Researcher: The binder covers a surface made mostly of β-strands on an endospore appendages core domain-containing protein from Bacillaceae.

The target sequence is: MSSCNCSTTTLSCCPEKIFVQDQVCTPWQAVGDATAVTIPLFQNNINQNIIGTGFVKYEVGSATLPIQIVFLNSAGGTINTETVTLGSSLAFTIRRFDVIQAIIPIGADILFQGEFCITTRYSV

The starting design, a 68-residue minibinder, is: SYLLAPGRTVYFEPNGSFYYRYDNGMIIFARRTIVSLERLREVYRRQYGDDWEREFEEMRRRGERFLQ

Modeller: Every structure and binding outcome here comes from computation rather than experiment.

Researcher: Binder Y2, in the first strand, only grazes target F19. What does Y2→T do to the strength of the complex?

Modeller: Nothing notable is predicted, so Y2 stays. Threonine hydrogen-bonds to target E16, touches I18 and pairs backbones with K17 and F19, without evident benefit.

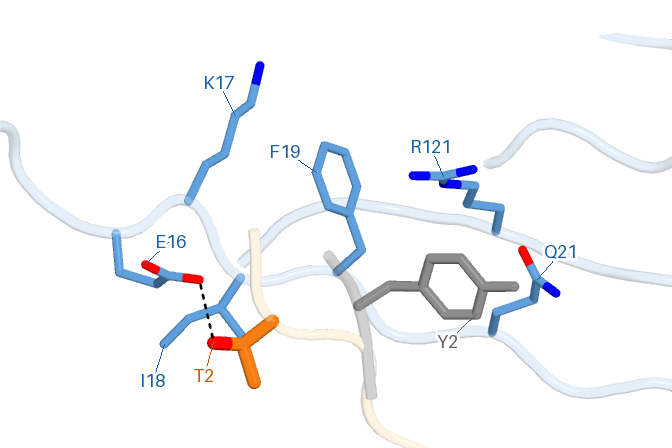
Y2→T near target E16, K17, I18 and F19, with the old side chain gray, the new one orange and target residues blue. Here and below, any dashes link polar atoms that lie close in one sampled model; the text counts only contacts that most of the models share.

Researcher: Binder loop residue T33 rests against target Q29. Does T33→A tighten or loosen binding?

Modeller: Seemingly neither, as modelled, and T33 stays. Alanine only brushes target Q29, A30 and V31, suggesting that threonine's packing adds little here.

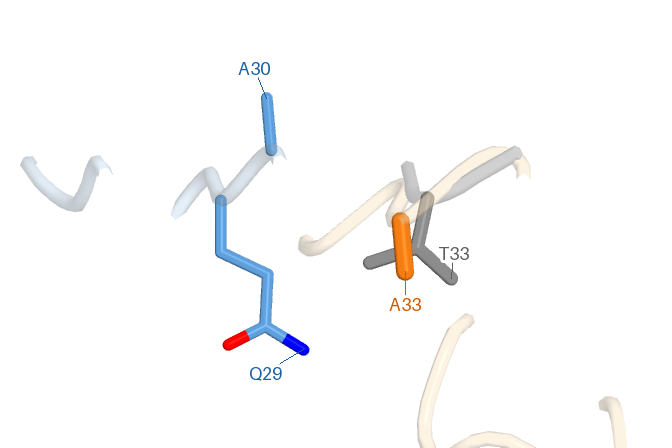
T33→A beside target Q29 and A30.

Researcher: In the same loop, I34 touches target V37. Is I34→N tolerated without loss of affinity?

Modeller: Yes, and predicted affinity even improves, making this the best design so far. Asparagine still touches V37, reaches target A30 and hydrogen-bonds to the V31 backbone, while binder R32 gains a backbone bond with target Q29. The amide probably anchors the loop as a hydrocarbon side chain cannot.

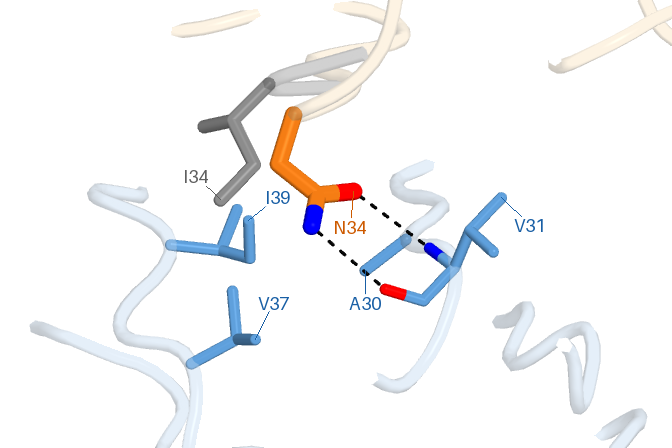
I34→N among target A30, V31, V37 and I39.

Researcher: Binder M59, in the second helix, lies against target P27 and Q113. How does M59→S affect the complex?

Modeller: It is predicted to weaken it, so M59 stays. Serine hydrogen-bonds to Q113 but gives up the packing. Binder R62 also loses target P27, and binder R32 its backbone bond. A small polar group apparently cannot replace methionine's bulk.

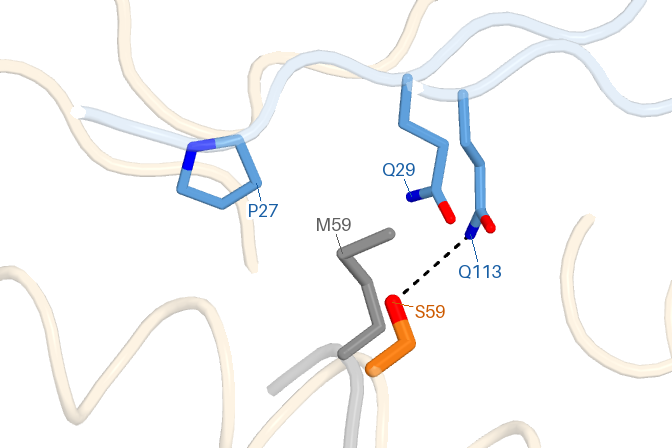
M59→S near target P27, Q29 and Q113.

Researcher: Binder Y2 now touches target E16 and I18 and pairs backbones with K17 and F19. With Y2→I, is binding tighter or looser?

Modeller: Neither, by the prediction, and the mutation is dropped. Isoleucine makes the same contacts, as might be expected where the backbone does the pairing.

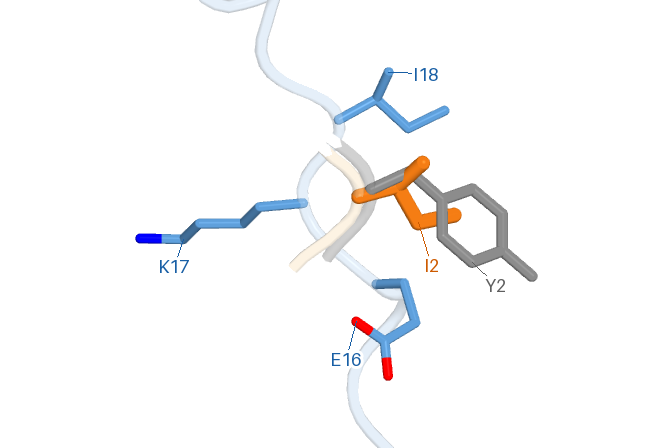
Y2→I beside target E16, K17 and I18.

Researcher: Along that strand, L4 touches target I18 and pairs with F19 and Q21. Is L4→V tolerated?

Modeller: Yes, with computed affinity about unchanged, so L4 remains. Valine, which suits strands, preserves those contacts and adds target V20 to no clear advantage.

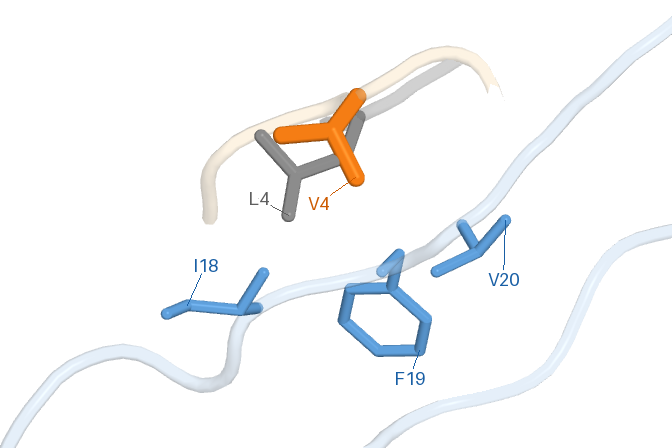
L4→V beside target I18, F19 and V20.

Researcher: Binder loop residue P6 sits against target V20 and D22. What does P6→S do to binding strength?

Modeller: Nothing notable in the model, and P6 stays. Serine has no lasting target contact, and the binder's first residues lose some of theirs. Gains elsewhere, such as binder R8 against target V24, may compensate.

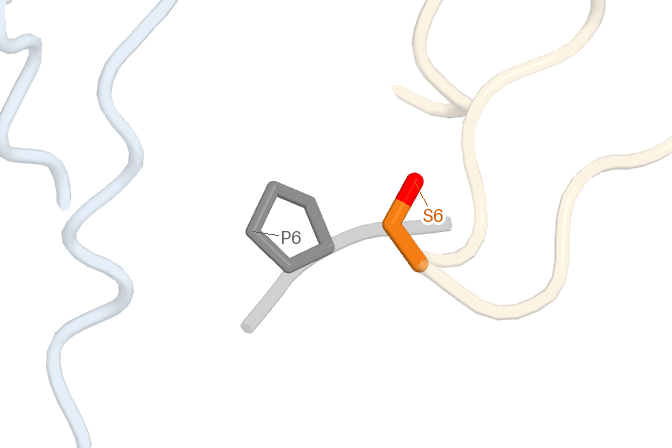
P6→S, with the old binder laid onto the new pose and no target residue near enough to draw.

Researcher: Y20, in the binder's third strand, meets target V24. Does Y20→Q tighten or loosen binding?

Modeller: Predicted binding hardly moves, so Y20 is kept. Glutamine makes no persistent contact, which suggests that the ring's contact with V24 is dispensable.

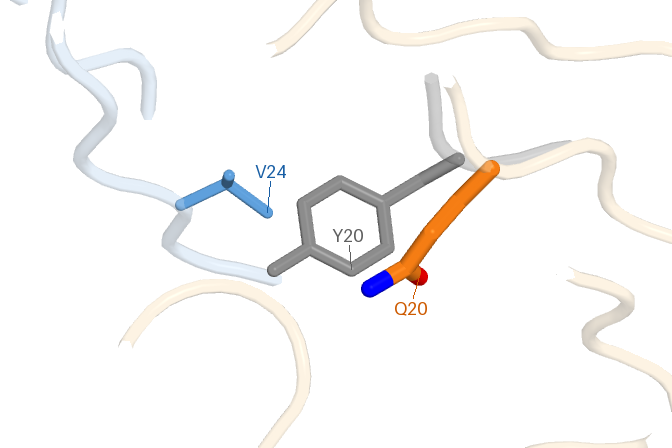
Y20→Q near target V24.

Researcher: Binder loop residue R31 makes a backbone hydrogen bond with target P27. Does affinity survive R31→L?

Modeller: Yes, it is even predicted to rise, and L31 joins N34 in the best design so far. Leucine keeps the bond and nestles against target P27 and Q29. That packing probably outweighs the loss of binder R32's backbone bond to Q29.

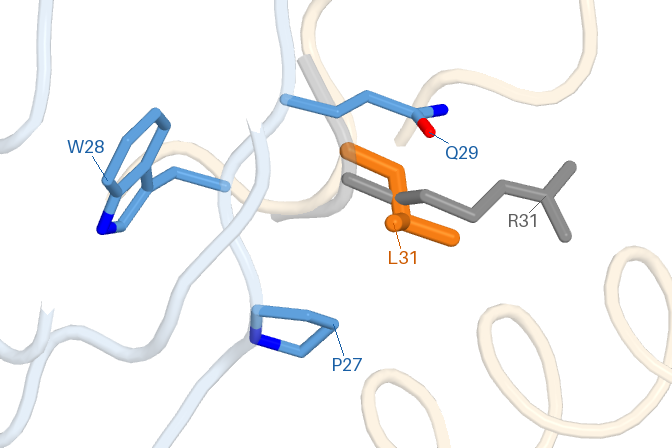
R31→L beside target P27, W28 and Q29.

Researcher: In this design, binder Y2 touches target E16 and pairs with F19. What does Y2→Q do to the complex?

Modeller: Its computed strength is about the same, so Y2 stays. Glutamine adds contact with target I18 and pairing with K17. With threonine and isoleucine also neutral, side-chain identity seems to matter little here.

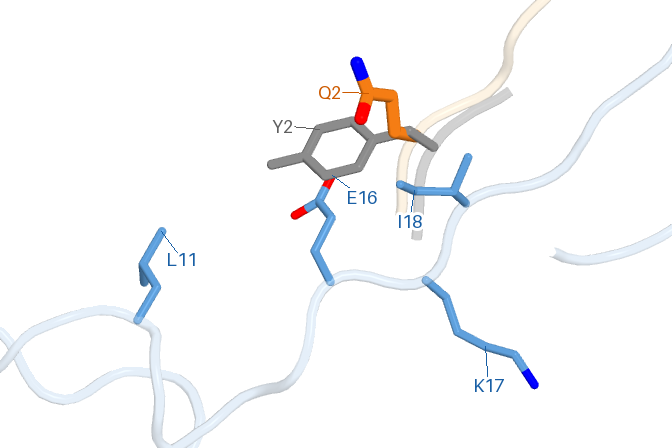
Y2→Q near target L11, E16, K17 and I18.

Researcher: Y44, in the binder's first helix, hydrogen-bonds to target Q29 and Q113 and leans on L111. With Y44→W, is binding tightened or loosened?

Modeller: Loosened, by the look of the model, so Y44 is retained. Tryptophan keeps the Q29 bond and L111 contact but merely rests against Q113. Tyrosine's hydroxyl can both donate and accept hydrogen bonds, which likely suits these glutamines better.

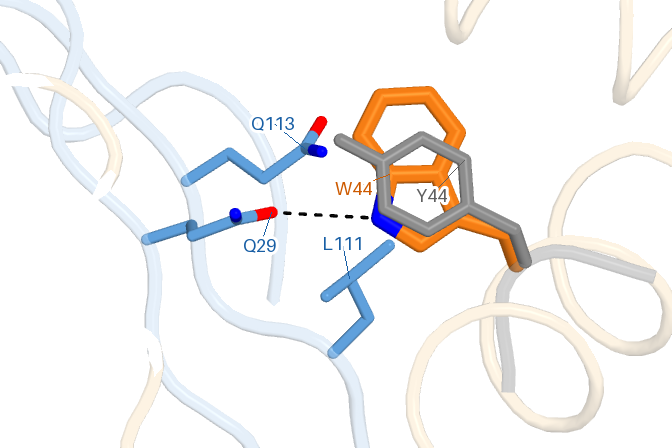
Y44→W among target Q29, L111 and Q113.

Researcher: Its neighbour V43 contacts target V31 and L111. Is V43→I tolerated without loss of affinity?

Modeller: Yes, with expected affinity essentially unchanged, and V43 stays. Isoleucine also reaches target D109, but valine probably covers the hydrophobic patch well enough.

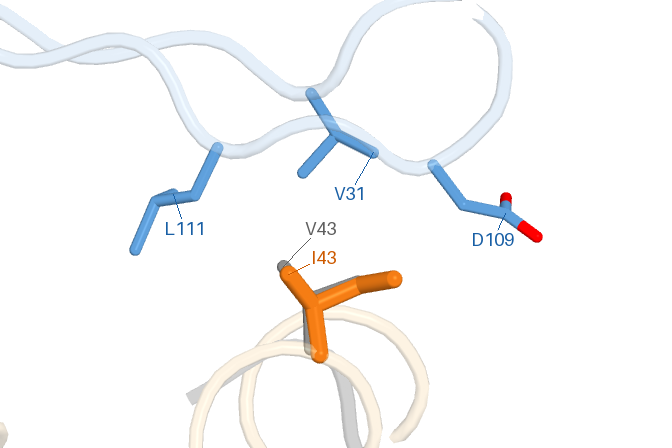
V43→I near target V31, D109 and L111.

Researcher: Binder loop residue R32 currently touches target P40. What does R32→P do to the strength of the complex?

Modeller: It strengthens it greatly in the prediction, so this variant becomes the best design so far. Proline settles against target W28 and I39 and restores the backbone bond with Q29. Binder L31 gains a backbone bond to target T26, and binder I28 reaches target I118, though some neighbouring packing is lost. Proline's ring may hold the loop in a shape that fits the target strand.

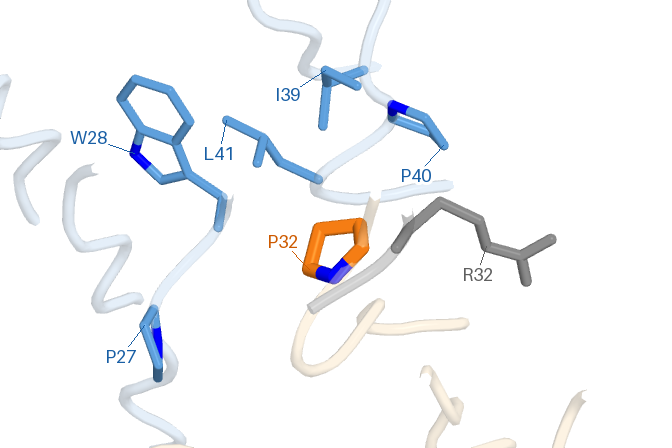
R32→P among target P27, W28, I39 and P40.

Researcher: Binder N34 now touches target A30, V37 and I39 and bonds to the V31 backbone. Does the reversal N34→I tighten or loosen binding?

Modeller: It loosens predicted binding sharply, so N34 stays. Isoleucine retains only V37, and the backbone bonds from binder L31 to target T26 and binder P32 to target Q29 disappear. Asparagine thus seems to support the whole loop, even with proline present.

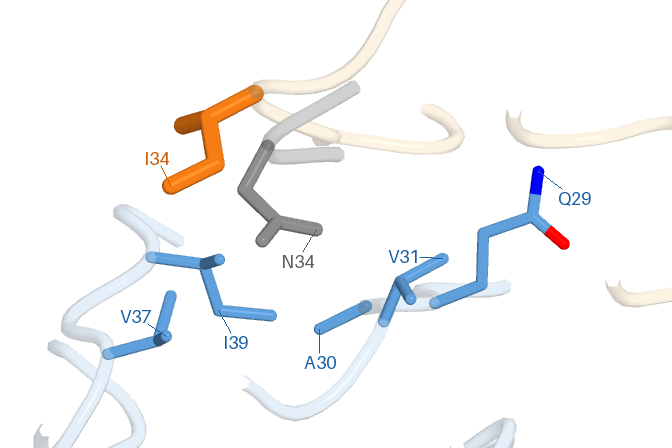
N34→I near target A30, V31, V37 and I39.

Researcher: I28, in the binder's fourth strand, sits against target V24, F42 and I118. Is I28→M tolerated?

Modeller: No, much predicted affinity is lost, and I28 is kept. Methionine touches the same residues plus target T26 and F116, so its own contacts don't explain the drop. Losses elsewhere, including binder F29 against target Q43, hint that the longer, flexible chain disturbs a fit that β-branched isoleucine supports.

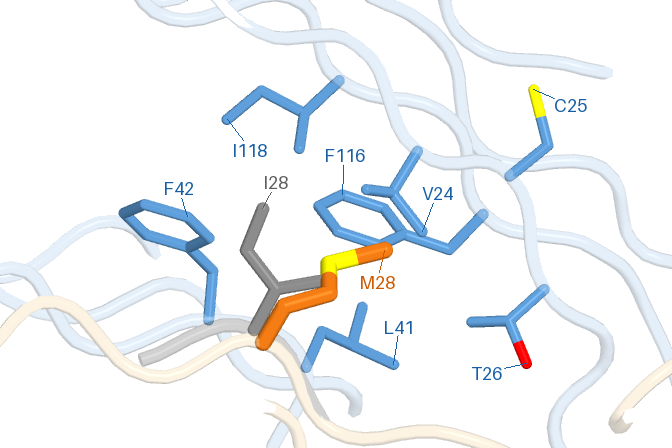
I28→M among target V24, T26, F42, F116 and I118.

Researcher: Binder P32 lies against target W28 and I39 and pairs with Q29. What does P32→K do to the complex?

Modeller: It is computed to weaken it greatly, so P32 stays. Lysine touches target P40 instead, as arginine did, and the loop loses hydrogen bonds to target T26 and Q29. Both long, positive side chains appear to lack proline's compact fit and backbone restraint.

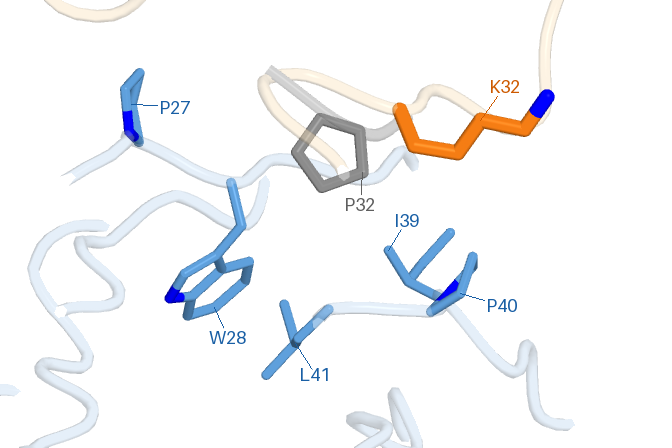
P32→K near target W28, I39 and P40.

Researcher: Which variant ranks best overall?

Modeller: The one carrying R31→L, R32→P and I34→N, which has a confidently modelled interface and is predicted to bind far better than the start.

Its sequence is: SYLLAPGRTVYFEPNGSFYYRYDNGMIIFALPTNVSLERLREVYRRQYGDDWEREFEEMRRRGERFLQ

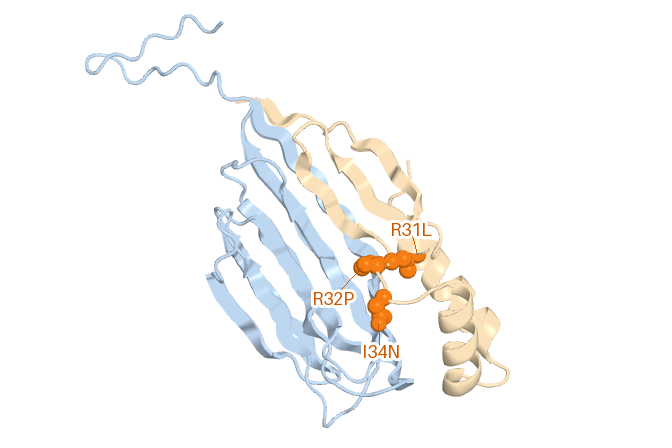
The final complex, with the target pale blue, the binder pale orange and the side chains changed from the start as orange spheres.

Researcher: What does this target want from a binder?

Modeller: The predictions favor a loop fitted closely to target T26 through V31, with hydrophobic leucine at binder position 31, rigid proline at 32 and hydrogen-bonding asparagine at 34. They also favor β-branched isoleucine at 28 against target V24, F42 and I118, tyrosine at 44 bonding to target Q29 and Q113, and methionine's bulk at 59 against target P27. Binder strands pair with the target backbone around F19 and L41, while binder positions 2, 4, 6, 20, 33 and 43 tolerate the individual mutations tried.

The predictions argue against arginine or lysine at 32, isoleucine at 34, methionine at 28, tryptophan at 44 and serine at 59. Extra contacts alone do not ensure stronger predicted binding, especially when neighbouring interactions are lost.